Q: The target is a putative dUTPase: MIQELVTTDLSKLFRKQHELDTGIIIQHDLYNVDLKQMRRLALFDELAELLNKTKCHKFWSEKQASDREALEKNGADFEDLLEEYVDGWHFLLSIGNDLEVPEIHHGIDIQKDFNAQFDNLLSVISIVCSEVGWLLYVNLYKGLATHYGFTWEQILVAYDKKYEINLERQRNHY

The starting minibinder is: QFELAFELRGRELTLRFEDLDPKTVARDAESLLRMLDKLRDDALAGDSSTGLTLEDIESASEAARAFIEEVEAAQ

Co-folded model of the target and the binder:
Amino acid sequence: MIQELVTTDLSKLFRKQHELDTGIIIQHDLYNVDLKQMRRLALFDELAELLNKTKCHKFWSEKQASDREALEKNGADFEDLLEEYVDGWHFLLSIGNDLEVPEIHHGIDIQKDFNAQFDNLLSVISIVCSEVGWLLYVNLYKGLATHYGFTWEQILVAYDKKYEINLERQRNHY
Amino acid sequence: QFELAFELRGRELTLRFEDLDPKTVARDAESLLRMLDKLRDDALAGDSSTGLTLEDIESASEAARAFIEEVEAAQ
């Protein structure tokens, strides 16, 4: 049981994300547009938003938090953090589909604390549109979840919630 | 149990494999090695879009090969 994040089967998530991405491509007539750079920048934007909410970098703030215990002490909204964390999965899955990566992943990269985890994600994000960079990013991103204490089940439920919202938006032509 | 560590762009990255049999761990490490081989081929063909040097790629490949030997020797 204990290693739900170490081994992840992403096949269902990839199919759901592919459906969403296909709808966006059709709706916006993006068939002839290379989206690699835009997907990478979108992933970076989501990582930055999550960093901003985690505040592990804010050495000037009373709300600075280097680990989960500090986040709890500061009264952090873990439901909001989970929603933001899952937004990153949407773009990471989108990139993975474009690269046609394997769907089952074994392994995890857990760094010392939030700062080390985010810093290593930043070092890898520039190569995330390659199979090796994607694999490294996925393992680091799974490691990030351990610092918040998110379970794979929590992540899946939150992903499905956002997927349904996005799917309904597409049915309404947004 | 098994830990693959390597450097990329001056940073140490670490993959942990816990509660997995050595065969699965070795298979995943071999998959990483194949990904690195593809990246190396692209770089030799002039694709520099990743910003990784041949030295980075070859160093990671060497670490992966040593790790596979370690995993296989452990069982």
């Amino acid at each position: 049981m204990i290693q739900e994040l170490v081994t992840t089967d992403l096949s269902k998530l990839f199919r759901k994300q592919h459906e969403l991405d296909t709808g966006i491509i059709i709706q916006h007539d993006l068939y002839n547009v290379d989206l690699k750079q835009m997907r990478r920048l979108a992933l970076f934007d989501e990582l930055a938003e999550l960093l901003n909410k985690t505040k592990c970098h804010k050495f000037w703030s009373e709300k600075q938090a280097s680990d989960r215990e500090a986040l709890e002490k500061n009264g952090a909204d873990f439901e909001d953090l989970l929603e933001e964390y899952v937004d990153g999965w949407h773009f990471l899955l989108s990139i993975g589909n474009d690269l046609e990566v394997p769907e089952i992943h074994h392994g995890i990269d857990i760094q010392k604390d939030f700062n080390a985890q985010f810093d290593n994600l930043l070092s890898v994000i520039s190569i995330v549109c390659s199979e090796v960079g994607w694999l490294l990013y996925v393992n680091l991103y799974k490691g990030l979840a351990t610092h918040y204490g998110f379970t794979w089940e929590q992540i899946l439920v939150a992903y499905d919630k956002k997927y349904e919202i996005n799917l309904e938006r597409q049915r309404n032509h947004y | 149990q098994f830990e693959l560590a390597f450097e990329l762009r001056g940073r140490e990255l670490t993959l942990r494999f816990e509660d997995l049999d050595p065969k699965t761990v070795a298979r995943d490490a071999e998959s990483l090695l194949r990904m690195l081989d593809k990246l190396r081929d692209d770089a030799l063909a002039g694709d520099s879009s990743t910003g990784l040097t041949l030295e980075d790629i070859e160093s990671a490949s060497e670490a992966a090969r040593a790790f596979i030997e370690e995993v296989e020797a452990a069982q």

A: All structures and binding changes here are computed predictions, not laboratory measurements.

Q: In the binder, S31 has no steady contact, while M35 rests on target P102, E131 and L135. How would S31R/M35A change engagement?

A: It strengthens predicted engagement and becomes the running best. The pose shifts, and R31 reaches target P102, the E100 backbone and, through a salt bridge, E131. A35 keeps only E131. Alanine may make room for arginine, but neither swap is tested alone.

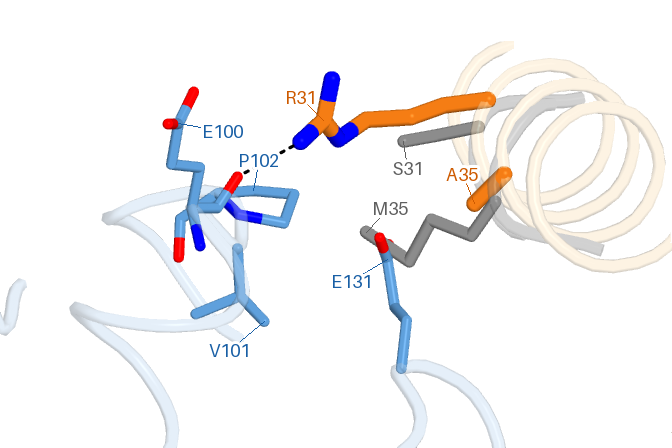
S31R/M35A near target E100, P102 and E131, with the old binder overlaid on the new pose, old side chains gray, new ones orange and target residues blue. These views use one predicted model apiece and draw its polar contacts as dashes; the description keeps to bonds found in a majority of the models.

Q: Binder L15 touches target L135 and L136, R16 bonds with D109 and N139, and S49 grazes K36. What is the consequence of L15I/R16Q/S49E?

A: Enhanced predicted binding, so all three carry forward. In a shifted pose, I15 meets target L136 and N139, Q16 pairs backbones with I108, and E49 forms a salt bridge with K36. Strand pairing and charge matching may both contribute.

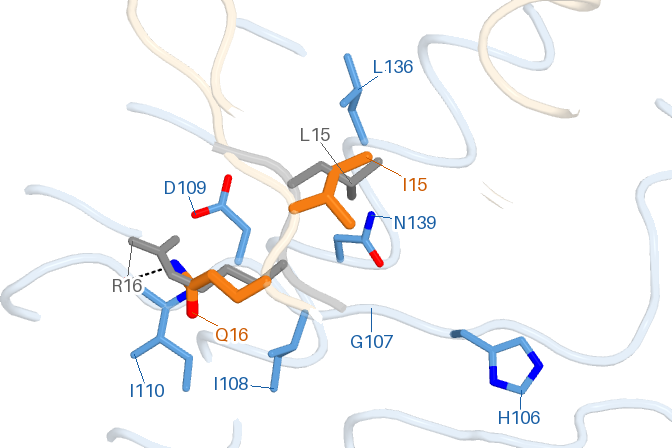
L15I/R16Q near target I108, L136 and N139, with the old binder overlaid.

Q: The binder's loop residue L20 lies against target V6 and H106. Does L20D improve affinity?

A: No, predicted affinity drops. Aspartate holds neither contact, suggesting that this patch prefers a nonpolar side chain.

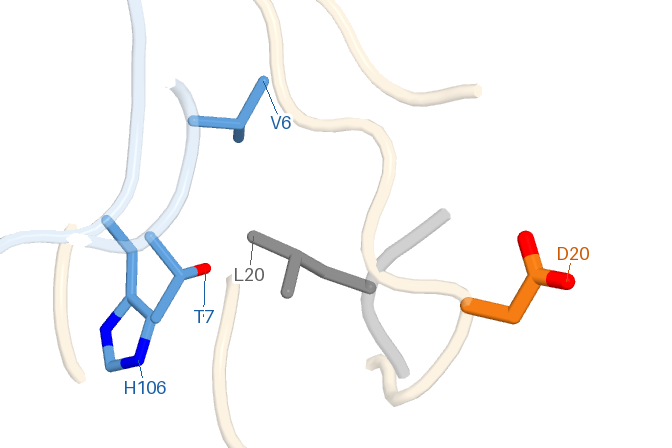
L20D beside target V6, T7 and H106.

Q: On the binder's first helix, R31 touches target P102 and L36 touches V132. Does R31M/L36N help or hurt?

A: It hurts predicted binding badly. M31 still meets P102, but N36 hardly reaches V132. Losing either the positive charge or the hydrophobic leucine could be responsible.

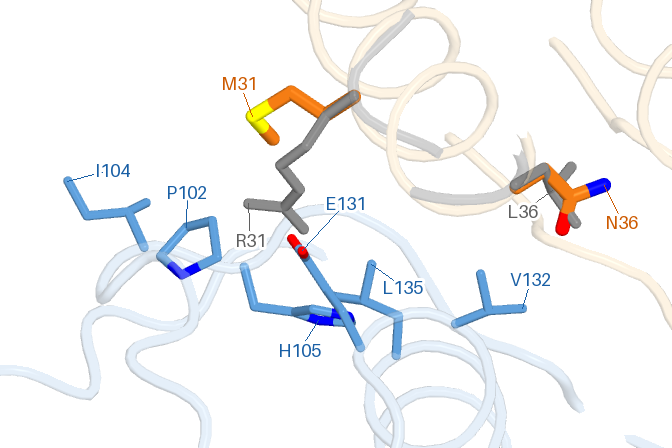
R31M/L36N near target P102, E131 and V132.

Q: Binder L52, in a loop, leans on target I127. Is L52F bad news?

A: Yes, modelled binding weakens. F52 keeps I127, but binder L13, L39 and T50 lose their contacts with target V124, V132 and I127, respectively. The larger ring may disturb the fit.

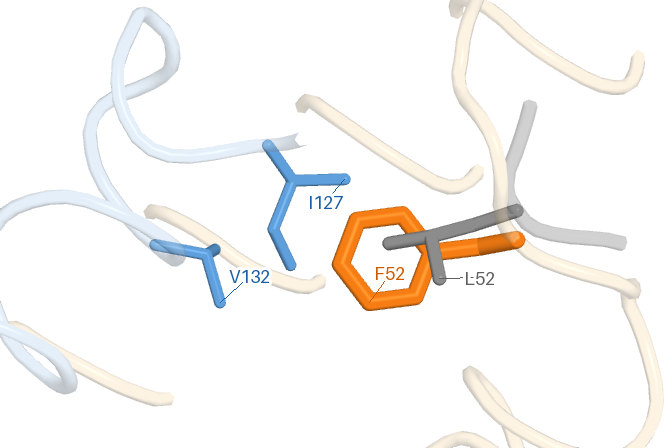
L52F with target I127 and V132.

Q: L8, on the binder's first strand, only brushes target I127 and L136. How would L8M change engagement?

A: It weakens predicted engagement. Methionine brushes the same residues, so the contacts don't explain the loss.

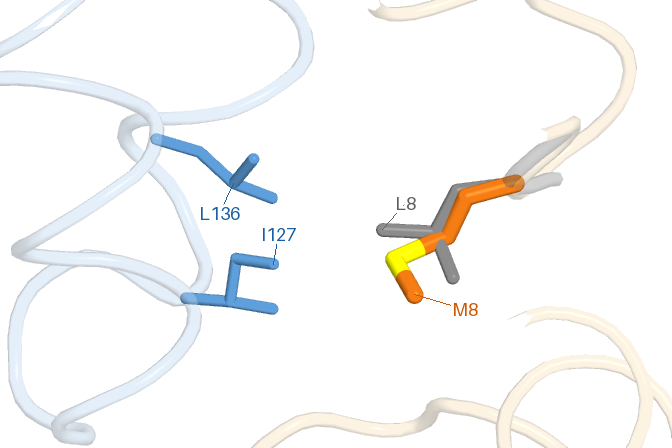
L8M near target I127 and L136.

Q: Binder R27 grazes target H106, and A35 sits against E131. What follows from R27E/A35T?

A: Reduced predicted binding. E27 has no steady partner, T35 adds target V132, and binder L20 loses target V6. The charge reversal or threonine's poor fit to helices might be the cause.

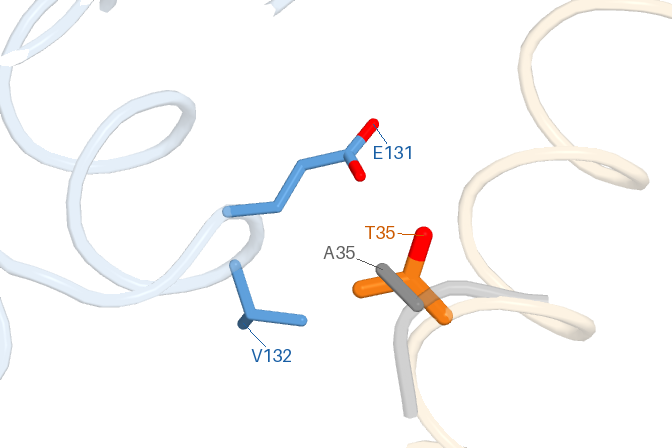
A35T beside target E131 and V132.

Q: Binder R31, L32 and L52 touch target P102, V132 and I127, respectively. Does R31Q/L32I/L52F improve affinity?

A: No, computed affinity falls sharply. Q31 hydrogen-bonds to target E131 and F52 keeps I127, but I32 scarcely reaches V132. L52F is unfavorable alone, and the other swaps probably add to the cost.

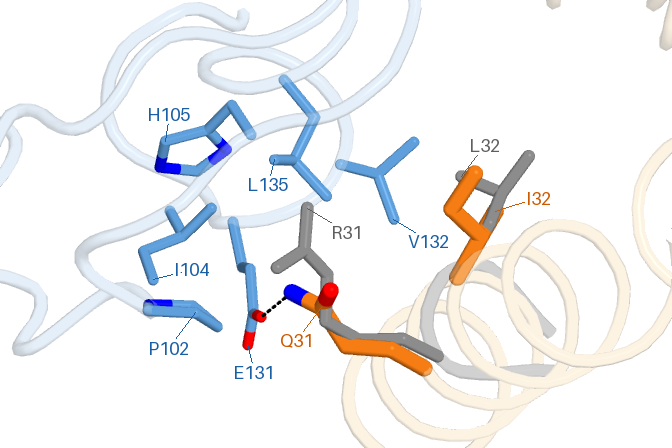
R31Q/L32I near target P102, E131, V132 and L135.

Q: D28, on the binder's first helix, rests against target H106. Does D28S help or hurt?

A: It helps predicted binding and joins the running best. Serine only skims H106, while binder Q16 gains target I110 and binder L32 loosens from V132. A small, uncharged residue may sit more comfortably here, though the contacts give no clear reason.

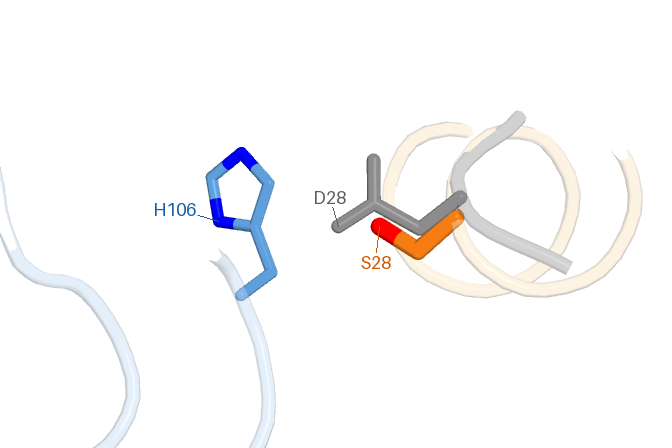
D28S beside target H106.

Q: Binder R11 forms a salt bridge with target D119 and a hydrogen bond with S123. Binder L20 and T24 touch target H106, and L20 also meets V6. Is R11A/L20P/T24A bad news?

A: Yes, very bad for predicted binding. A11 retains only target N120, and P20 and A24 have no steady contacts. Weakening two patches together probably explains the drop, but the blame can't be divided.

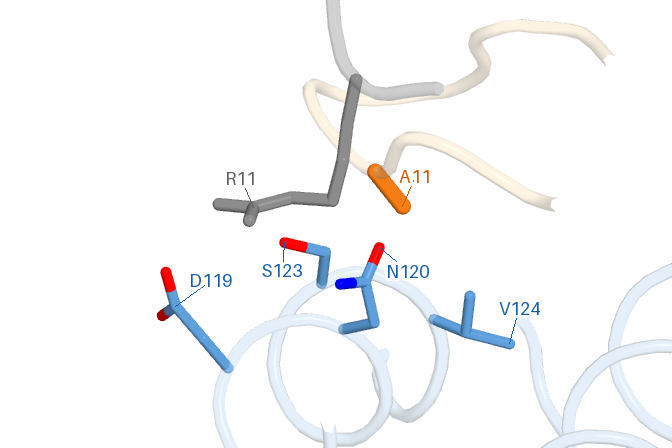
R11A near target D119, N120 and S123.

Q: Binder A35 touches target E131 and V132, E49 pairs with K36, and L52 meets I127. How would A35Y/E49Y/L52I change engagement?

A: It greatly weakens modelled engagement. The binder adopts a different pose, with Y35 at target D109 and V124, Y49 at I2 and I108, and I52 at L135. Tyrosine may be too large for alanine's place, and the K36 salt bridge is also gone.

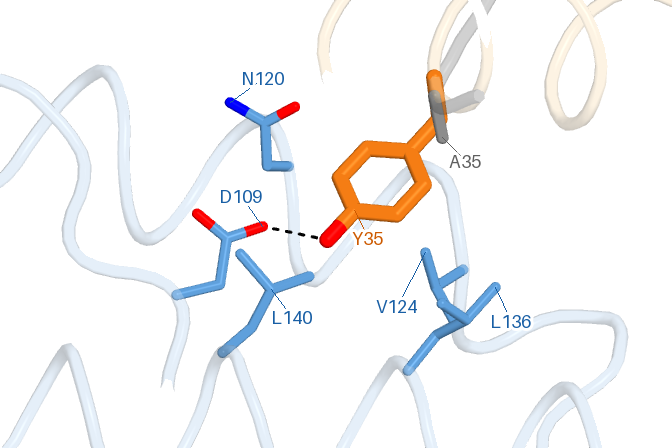
A35Y near target D109, V124 and L136, with the old binder overlaid.

Q: Binder L32 now makes only glancing contact with target V132. What is the consequence of L32Y?

A: Enhanced predicted binding, making this the running best. The ring lies on target L135 and L136, and the residue hydrogen-bonds to N139. Tyrosine seems suited to a hydrophobic surface with a polar edge.

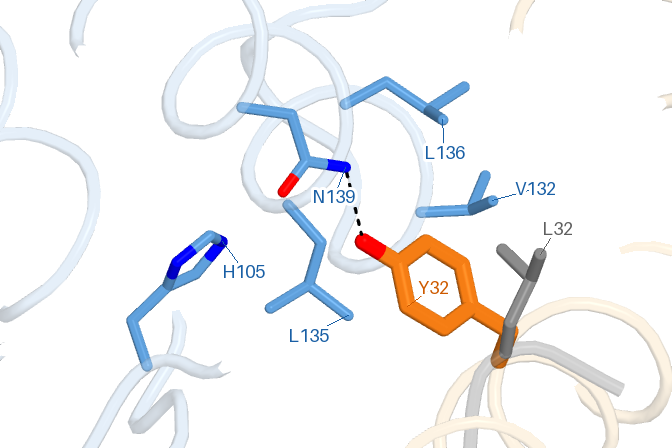
L32Y with target V132, L135, L136 and N139.

Q: The binder's loop residue R9 hydrogen-bonds to target S126. Does R9Q improve affinity?

A: No, predicted affinity is about steady, and R9 stays. Glutamine merely grazes target S123, S126 and I127, so that bond probably matters little.

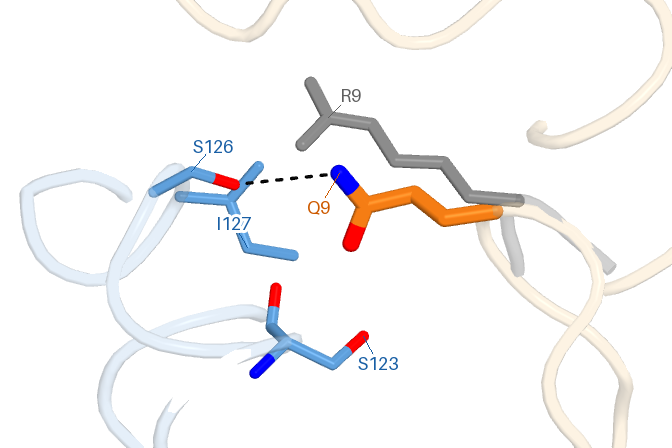
R9Q near target S123, S126 and I127.

Q: Binder R11 engages target D119, N120 and S123, while K38 has no steady partner. Does R11H/K38R help or hurt?

A: Neither, by prediction, so they aren't kept. H11 touches the same residues, with a hydrogen bond replacing the D119 salt bridge, and R38 pairs with target E131. The effects may be small or may cancel.

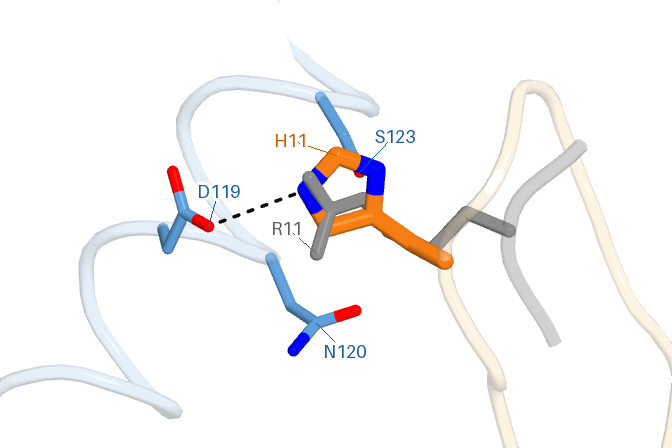
R11H beside target D119, N120 and S123.

Q: Binder D21 sits in a loop without steady target contact. Is D21P bad news?

A: It is neither good nor bad for predicted binding, and D21 stays. Proline also finds no partner, which probably explains the tolerance.

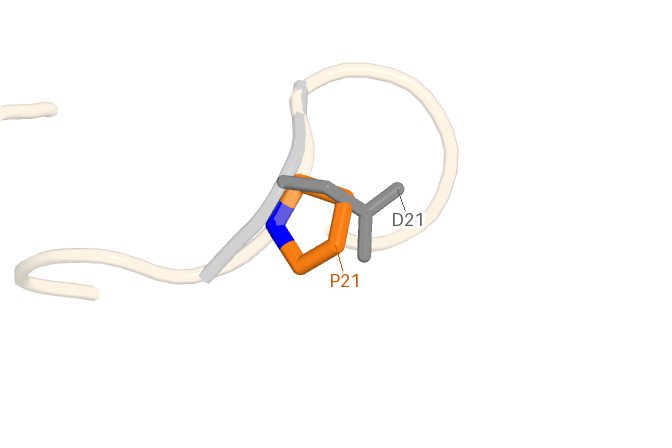
D21P, with no target residue close enough to draw.

Q: Binder F17 covers target H106 and G107. How would F17W/D21P, repeating that proline swap, change engagement?

A: Modelled engagement is essentially unchanged, and the running best stands. W17 keeps only H106, which binder L20 loses, and P21 remains free. The larger ring seems to offer no advantage.

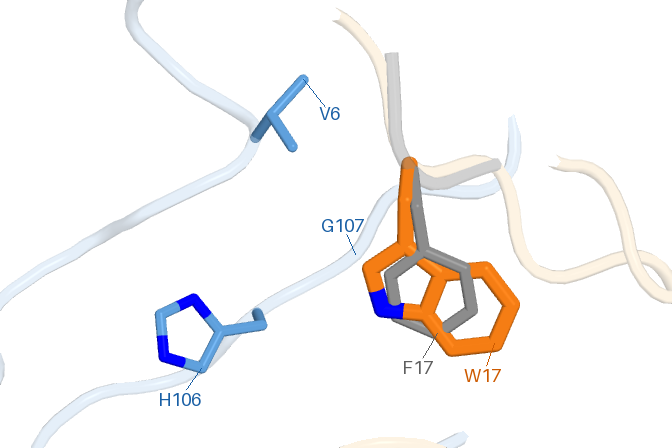
F17W near target V6, H106 and G107.

Q: What does L52E do to binding, given that the binder's leucine rests on target I127?

A: It reduces predicted binding. Glutamate loses I127, and binder E49 loses its salt bridge to target K36. A charge probably suits this nonpolar spot poorly.

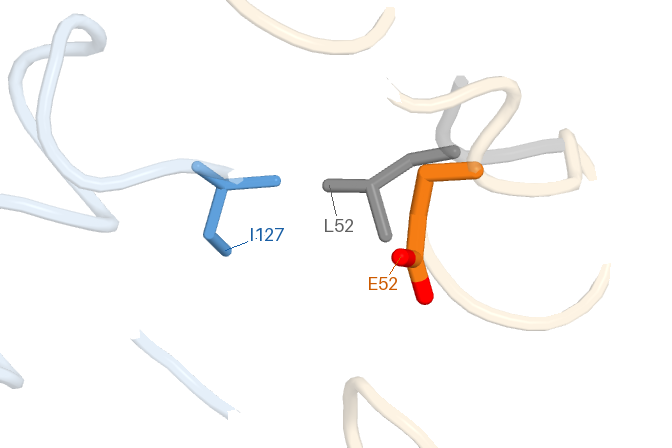
L52E beside target I127.

Q: Binder R11 pairs with target D119, E18 brushes I2, Q3 and V6, and S28 skims H106. Does R11H/E18I/S28H improve affinity?

A: No, expected affinity drops. H11 hydrogen-bonds to target D119, I18 engages Q3 and V6, and H28 bonds to H106, which binder L20 loses. Histidine at 28 may crowd that patch, but its effect isn't isolated.

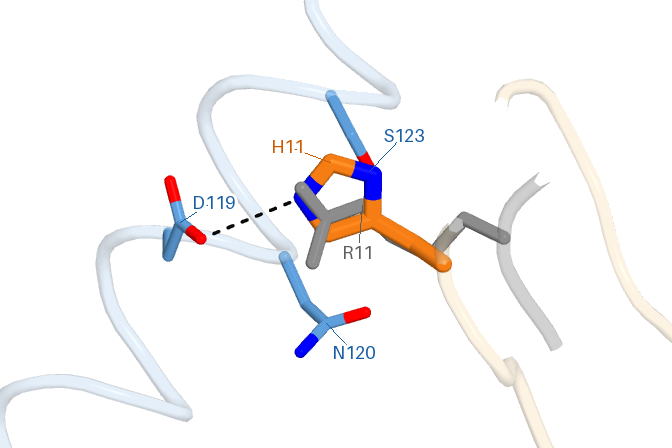
R11H with target D119, N120 and S123.

Q: Which design is best overall?

A: The one carrying L15I/R16Q/D28S/S31R/L32Y/M35A/S49E. It is predicted to bind far better than the start, with a confidently modelled interface.

Its sequence is: QFELAFELRGRELTIQFEDLDPKTVARSAERYLRALDKLRDDALAGDSETGLTLEDIESASEAARAFIEEVEAAQ

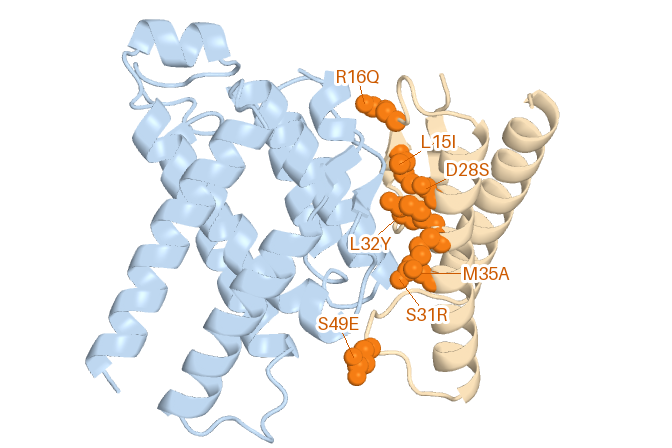
The final complex, with the target pale blue, the binder pale orange and side chains that differ from the start as orange spheres.

Q: What does this target want from a binder?

A: The predictions favor hydrophobic cover for target V132, L135 and L136, supplied by binder F6, I15, Y32, L36 and L39, with the tyrosine also bonding to target N139. They favor leucine at binder 20, against target V6 and H106, and at 52, against I127.

Around this core, binder T14 and Q16 make backbone bonds to target D109 and I108, while R11, R31 and E49 complement target D119, E131 and K36. Evidence for those charges comes only from combined swaps, and histidine appears tolerable at 11.

The predictions also favor a small side chain at binder 28 and probably at 35. They argue against acids at 20 or 52, phenylalanine at 52 and methionine at 8.